How does a small protein hold on to a surface built from strands and loops? The site in question, on a DUF4352 domain-containing protein from Pseudomonadota, mixed greasy and aromatic side chains with charges, hydroxyls and backbone amides. A partner had to cover the former while replacing the water it stripped from the latter.

The target had this sequence: MKAILMAFLSRTVLATVLLSTSALPHAANAQETANQPIASGYHSSGQATAEVSGVVADGDKLTVKVRFINAKEGGSVSTTLYTALSDKDYENDYYLLAGDKKYLLLKDSEGKPLAPASVSLFGNGHVVGVWHGVFPAPPKGQKVTLYIKGVEPLGPFAVPAE

The starting design was a 63-residue minibinder: MKEFTEDELKKIFLKLGFSYMVKLRDGNIYLFTEKNYALKYKPSPDDPDKYIFVEPGKFDPFQ

Co-folded model of the target and the binder:
Amino acid sequence: MKAILMAFLSRTVLATVLLSTSALPHAANAQETANQPIASGYHSSGQATAEVSGVVADGDKLTVKVRFINAKEGGSVSTTLYTALSDKDYENDYYLLAGDKKYLLLKDSEGKPLAPASVSLFGNGHVVGVWHGVFPAPPKGQKVTLYIKGVEPLGPFAVPAE
Amino acid sequence: MKEFTEDELKKIFLKLGFSYMVKLRDGNIYLFTEKNYALKYKPSPDDPDKYIFVEPGKFDPFQ
């Protein structure tokens, strides 16, 4: 009967073990500092929270970026933020408020608002949707609140100096 | 060619494990990974509620 070929273990096991043990520990690079929503609020479905994750000034324009976070880690989200931005409705539903002045979404050369055409809040991960809007920049340092239909008011936060 | 409803695209989304989906101003639906890599779907010329796979690629999720 054939003898076992394992009489001479090549050095494969030794090499793999040494390489594995020299890997950096992961504990320090986990979630060291996870904070930073500039503002937050619930979506009306209760399935997600909206977090303002970026406010970027670029000349006379301000871009506001929003992430939607699964309200139950490991749960499933399935809802809709919007299916369309109609011209007549977006002025009431999507704007920055600074004092008593509204700043409306800017439009491109085809008249489309500078925001996603449709947004679903969907999936079972941590981030379940993203949104952005481009507005005329309010004065630097001005406190503003972002209004998105179906989302609690997001703010106040300051227009950055950049 | 295969046409997909948005609900069918959501099933593809879950099956392949994408991060988020969005319809951008070009009218196309994108199934994004965490980076700027996505599957792109355009509206069907025959049915505005249906979509046709176009291509995988890198796309700017902000326009």
């Amino acid at each position: 009967m054939k003898a076992i070929l394992m009489a001479f273990l090549s050095r494969t096991v030794l090499a793999t073990v040494l390489l594995s043990t020299s890997a950096l520990p992961h504990a320090a690079n986990a979630q060291e500092t996870a904070n930073q929503p500039i503002a937050s609020g619930y979506h009306s479905s209760g399935q997600a929270t909206a977090e303002v994750s970026g406010v970027v000034a670029d000349g006379d324009k301000l871009t506001v970026k929003v992430r939607f976070i699964n309200a139950k880690e490991g749960g499933s989200v399935s809802t809709t933020l919007y299916t369309a931005l109609s011209d007549k409705d977006y002025e009431n539903d999507y704007y920055l408020l600074a004092g008593d002045k509204k700043y409306l979404l800017l439009k491109d050369s085809e008249g489309k608002p500078l925001a996603p055409a449709s947004v679903s809040l969907f999936g079972n991960g941590h981030v379940v949707g993203v949104w952005h809007g481009v507005f005329p920049a309010p004065p630097k340092g001005q406190k503003v609140t972002l209004y998105i239909k179906g989302v609690e008011p997001l703010g106040p936060f300051a227009v950055p100096a950049e | 060619m295969k046409e997909f409803t948005e609900d069918e695209l959501k099933k593809i989304f879950l099956k392949l494990g994408f991060s988020y989906m969005v319809k951008l101003r070009d009218g196309n639906i994108y199934l994004f990974t965490e980076k700027n890599y996505a599957l792109k779907y355009k509206p069907s010329p025959d049915d505005p509620d249906k979509y046709i796979f176009v291509e995988p690629g890198k796309f700017d999720p902000f326009q």

A script chose the mutations, and each candidate was built on the current lead and compared with it. All structures and binding outcomes here were computed, and none was measured.

We began with Pro61Thr, in a binder loop. The starting design could not be placed reliably on the target, so none of its residues had dependable contacts. After Pro61Thr, the binder was predicted to bind more loosely. Its placement remained uncertain, leaving no structural explanation.

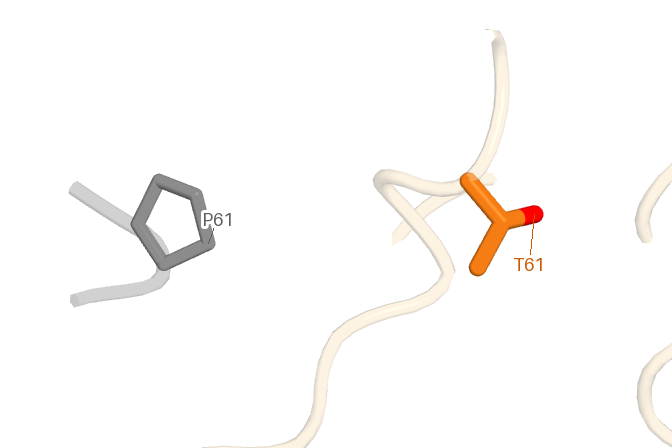
Pro61Thr is shown with the old side chain gray and the new one orange; target residues, blue in close-ups, were too distant to draw. Throughout, dashed lines are the polar contacts of just the one model drawn; some don't hold up in repeat predictions, and the text doesn't count them.

Lys23Met changed a lysine with no known partner in the binder's first strand. Given this mutation, the binder was expected to bind worse. The methionine could not be assigned a partner either.

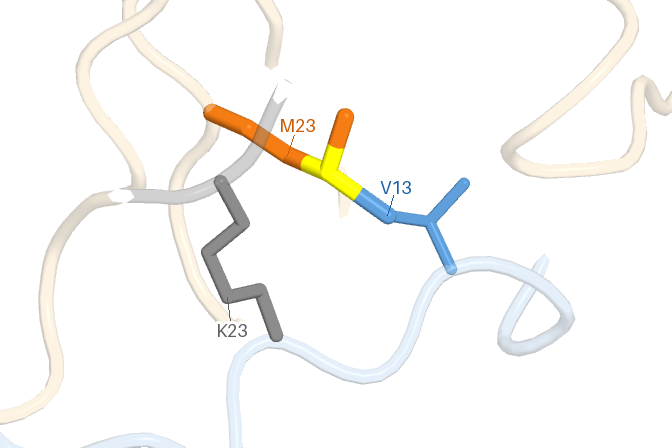
Lys23Met is shown with target Val13.

Phe62His put a more polar ring at a binder loop position whose contacts were likewise unknown. The predicted outlook for binding was neutral. No clear binding mode emerged, and the starting design stayed the current lead.

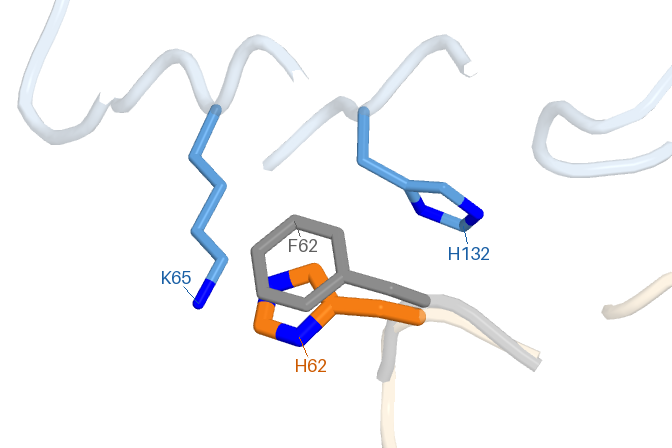
Phe62His is shown with target Lys65 and His132.

Lys10Gln removed a charge from the first helix of the still unplaced binder. With this variant, the modelled binding became looser. There were no trustworthy contacts to say why.

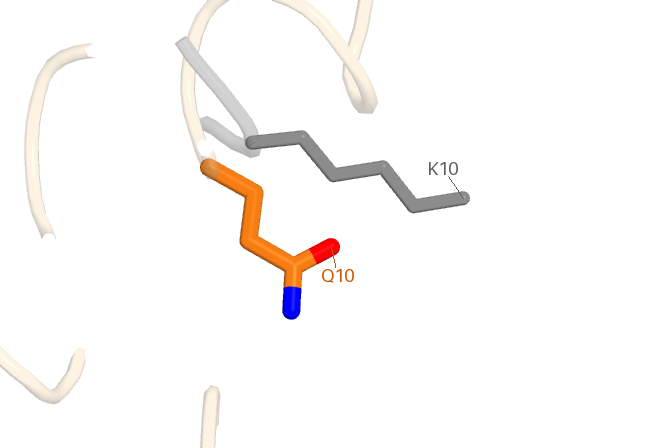
Lys10Gln is shown, with no target residue near enough to draw.

Tyr41Phe took the hydroxyl off a tyrosine in the binder's third strand, again without an established partner. The variant gained a great deal of predicted affinity and became the current lead. The binder now had a credible position, although Phe41 made no consistent contact with the target. The effect may have been indirect, perhaps through the binder's own fold.

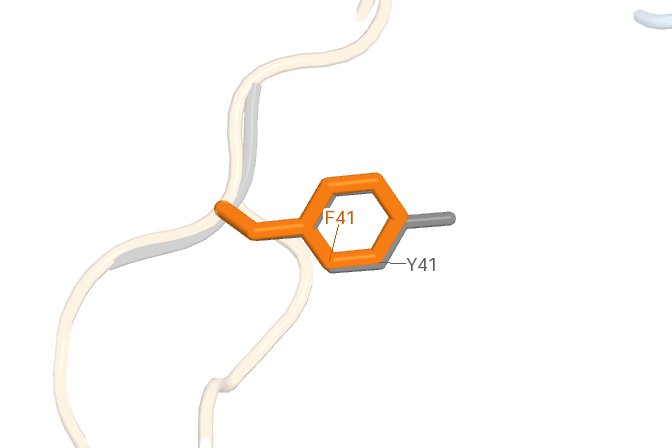
Tyr41Phe is shown, with no target residue within drawing range.

Leu24Arg replaced a first-strand leucine that grazed target Pro116 and Ala117. The computed outcome was an improvement, and the mutation was carried forward. Arg24 only brushed Ala117, while the binder shifted and its Val22 lost contact with target Pro116. No salt bridge appeared for the arginine, and the contacts did not explain the gain.

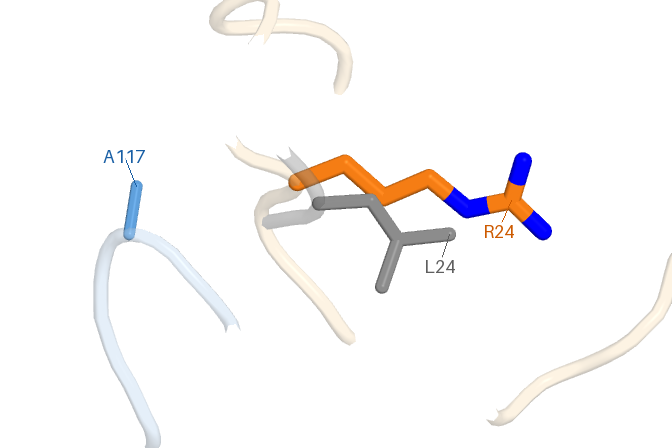
Leu24Arg is shown with target Ala117.

Phe13Leu+Lys23Gln changed helix and strand together. Binder Phe13 had rested against target Phe122 and Gly123, while Lys23 lay against target Ala117 and hydrogen-bonded to it, backbone to backbone. After these mutations, the binder was predicted to bind far more tightly, and this became the current lead.

Leu13 still met Phe122. Gln23 kept the Ala117 contacts, extended the backbone pairing to target Ser118 and made a further hydrogen bond to that serine. The binder also moved, bringing its Val22 against target Pro116 and Val130. Better strand pairing plausibly helped, but neither mutation could be credited alone.

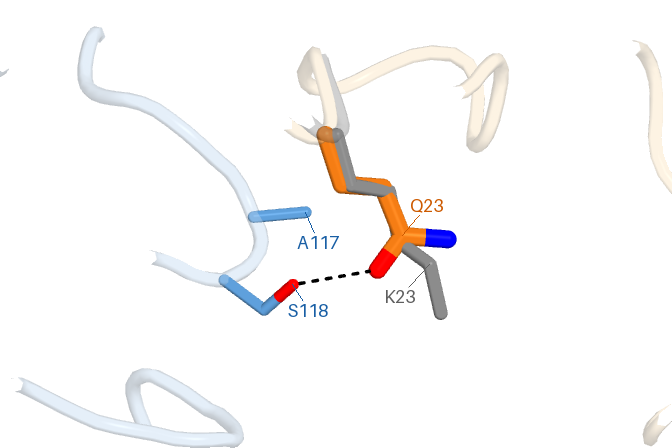
Lys23Gln is shown with target Ala117 and Ser118.

Next came Tyr20Ile+Glu34Tyr. Tyr20, in the binder's first strand, lay across target Val127, Val128, Gly129 and Val130, and binder loop residue Glu34 hydrogen-bonded to the Val127 backbone. Given this pair, the binder was expected to bind far worse. It sat differently altogether, with the Ile20 backbone bonding to target Asn124 and Tyr34 against target His26. Losing the original contacts around Val127 may have released it.

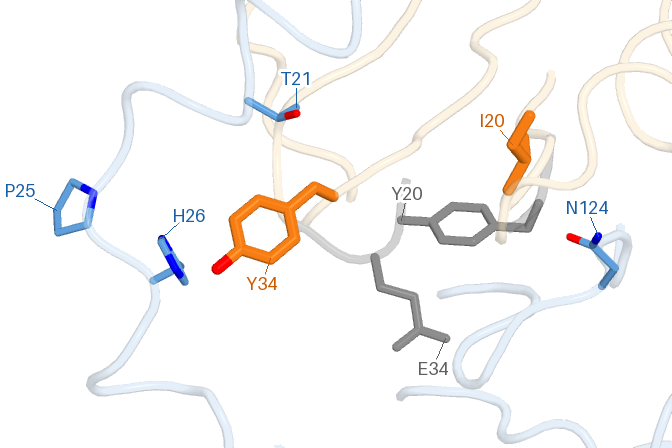
Tyr20Ile+Glu34Tyr is shown with target Thr21, Pro25, His26 and Asn124.

Leu14Ile+Arg25Met altered a helix leucine that touched target Phe122, along with a loop arginine. That arginine formed a salt bridge with target Asp108, made a backbone hydrogen bond to Lys112, and leaned on Lys112 and Leu114. The predicted outlook was strongly negative. In the shifted complex, Ile14 reached Phe122 and Gly123, and binder Phe62 gained a backbone hydrogen bond to target His132, but Met25 retained only Leu114. The lost polar contacts were a likely cause, though the isoleucine could have contributed.

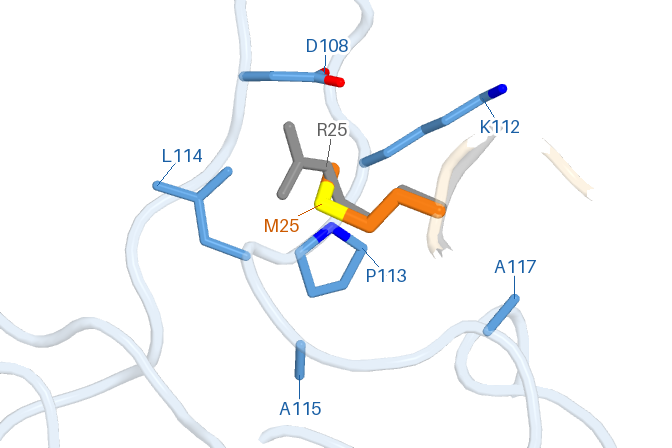
Arg25Met is shown with target Asp108, Lys112, Leu114 and their neighbours.

Ser19Thr+Tyr20Trp enlarged adjacent binder residues: the serine that bonded to the backbone of target Val127, and the tyrosine covering Val127 through Val130. With both in place, modelled binding was much looser. The binder could no longer be positioned reliably. Crowding was a possible reason, from either side chain or both.

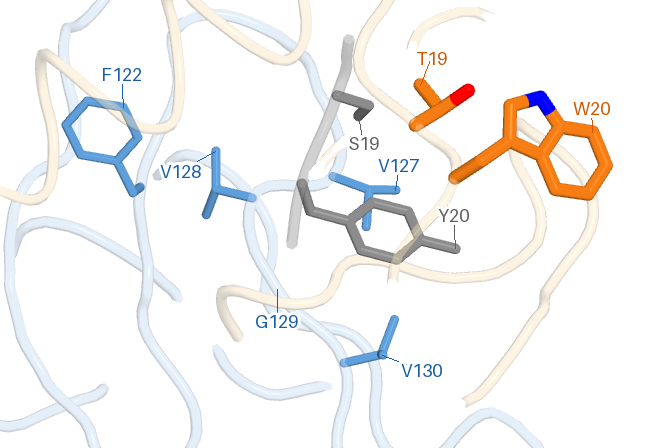
Ser19Thr+Tyr20Trp is overlaid on the earlier pose, with target Phe122 and Val127 through Val130.

Tyr20Phe removed only the hydroxyl from the ring on that valine-rich stretch. The variant lost much of its predicted affinity, along with any definite placement. This suggested that the hydroxyl mattered, although the tyrosine had shown no hydrogen bond to the target that would explain it.

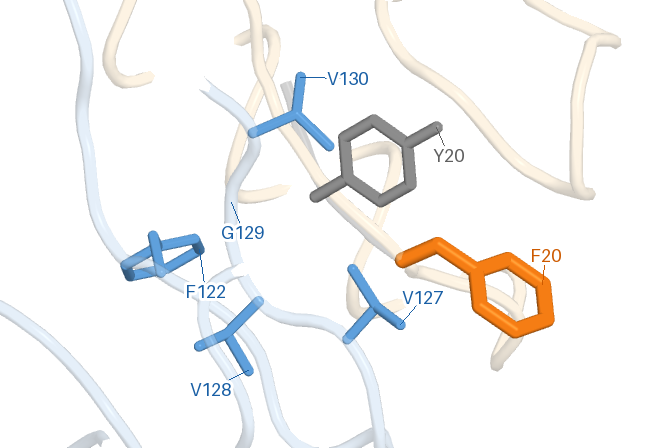
Tyr20Phe is overlaid on the earlier pose, with target Phe122 and Val127 through Val130.

Arg25His+Phe62Ile changed the binder's partner for target Asp108 and a loop phenylalanine nestled against target Lys65, Val130, Trp131 and His132. The computed outcome was a large loss, and no dependable complex remained. Histidine is shorter than arginine and mostly neutral, and isoleucine lacks a flat ring, so either contact could have suffered.

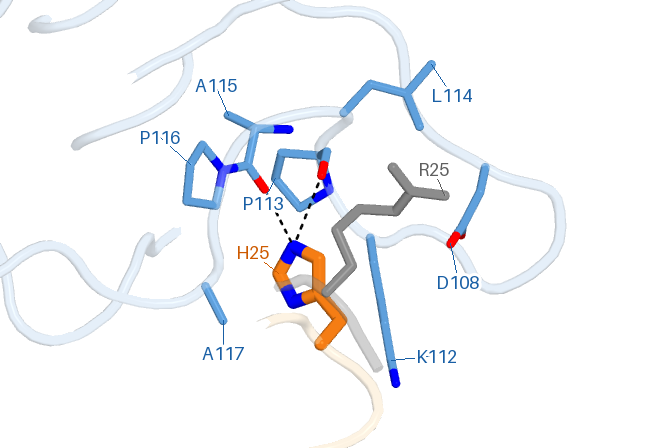
Arg25His is shown with target Asp108 and Lys112 through Ala117.

Pro61Met replaced a binder loop proline that just skimmed target Val130. Afterward, the binder was predicted to bind far more loosely. Met61 did press against Val130, but the binder shifted: its Val22 left Val130, and its Gln23 lost the packing against target Ala117 and a hydrogen bond to Ser118. A local gain had apparently come at the expense of the strand.

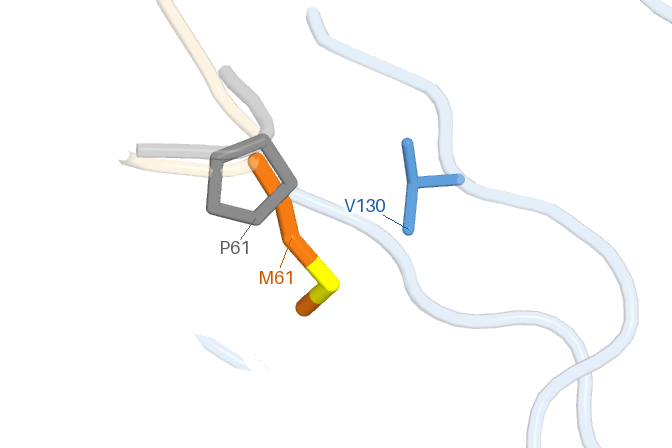
Pro61Met is shown with target Val130.

Tyr20Ala cut the binder side chain spanning target Val127 through Val130 down to a methyl group. Given this mutation, the binder was expected to bind far worse. Its position became uncertain, presumably because alanine offered neither the ring nor its hydroxyl.

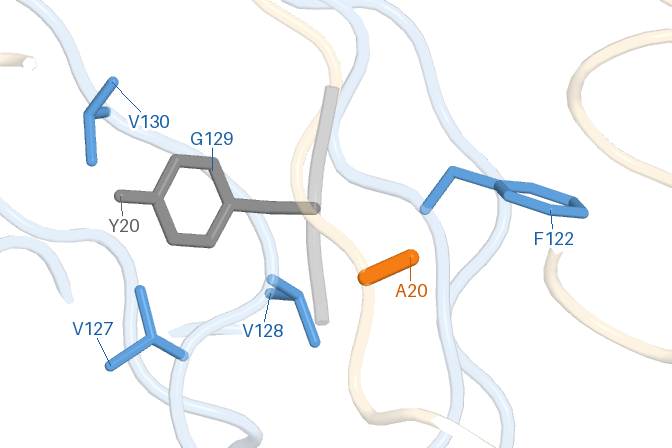
Tyr20Ala is overlaid on the earlier pose, with target Phe122 and Val127 through Val130.

Lys10Met swapped the binder helix lysine lying against target Phe122 for an uncharged chain. The predicted outlook was negative. Met10 touched the same ring, so the contacts gave no explanation. Since glutamine had also fared worse in the starting design, the charge may have been useful.

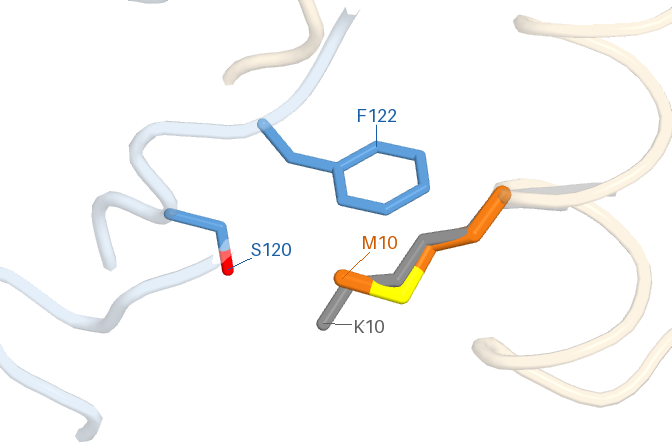
Lys10Met is shown with target Ser120 and Phe122.

Tyr20Phe+Glu34Gln modified the binder's ring on target Val127 through Val130 and its carboxylate bonded to the Val127 backbone. With this variant, modelled binding was much weaker, and the contacts could not be read with confidence. Tyr20Phe alone had already caused a large loss, so the glutamine's own effect stayed unknown.

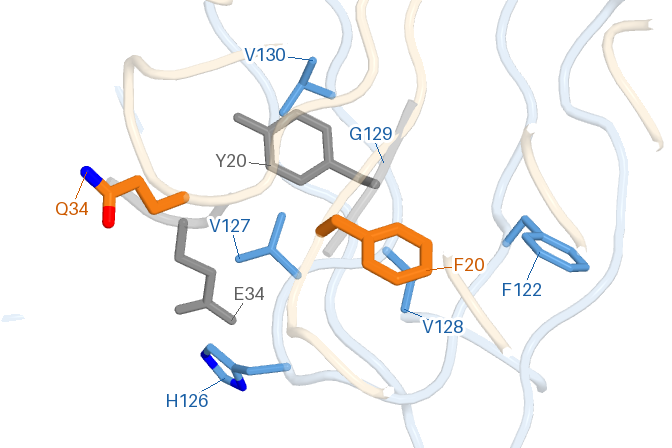
Tyr20Phe+Glu34Gln is overlaid on the earlier pose, with target Phe122 and His126 through Val130.

Val22His replaced the first-strand valine touching target Pro116 and Val130. The variant roughly kept its predicted affinity, and the current lead stood. His22 held both contacts, while binder Arg25 gained packing against target Ala115, and binder Pro61 against Val130. However, binder Gln23 lost its backbone pairing with the target and its packing against Ala117. The gains and losses seemed to cancel.

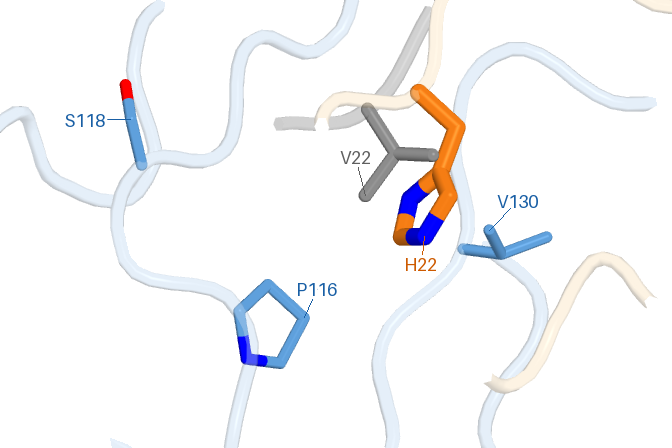
Val22His is shown with target Pro116, Ser118 and Val130.

The best design overall thus carried Phe13Leu+Lys23Gln+Leu24Arg+Tyr41Phe. It had a confidently modelled interface and was predicted to bind far better than the start.

Its sequence was: MKEFTEDELKKILLKLGFSYMVQRRDGNIYLFTEKNYALKFKPSPDDPDKYIFVEPGKFDPFQ

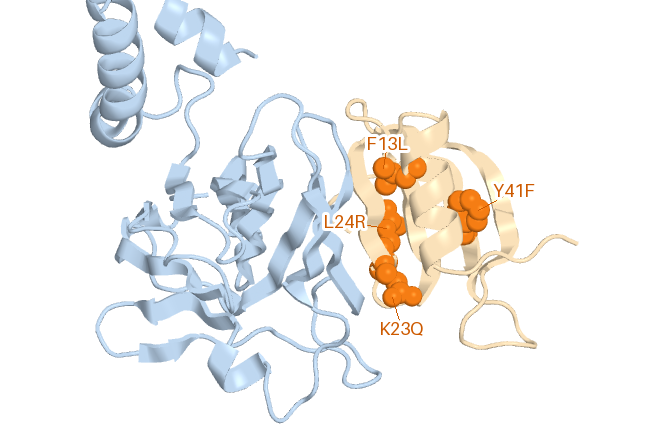
The final complex is shown with the target pale blue, the binder pale orange and the side chains that differ from the start as orange spheres.

So what did this target want? The predictions favored a binder strand paired with target Ala117 and Ser118, carrying glutamine at position 23, and a helix gathering Lys10, Leu13 and Leu14 around target Phe122 while its Glu6 bonded to target Ser120. They favored tyrosine specifically at binder position 20, covering target Val127 through Val130, with the polar Ser19 and Glu34 bonding to that stretch's backbone. A long cation at 25 facing target Asp108 and an aromatic ring at 62 beside target Trp131 completed the interface, although within this complex those were changed only in paired mutations. Phe41 and Arg24 were preferred despite little or no direct contact, and position 22 accepted valine or histidine.

The predictions argued against replacing binder Tyr20, even with phenylalanine, against neutralizing Lys10, and against trading Pro61 for threonine or methionine. They also gave no reward for extra packing that came at the cost of established hydrogen bonds.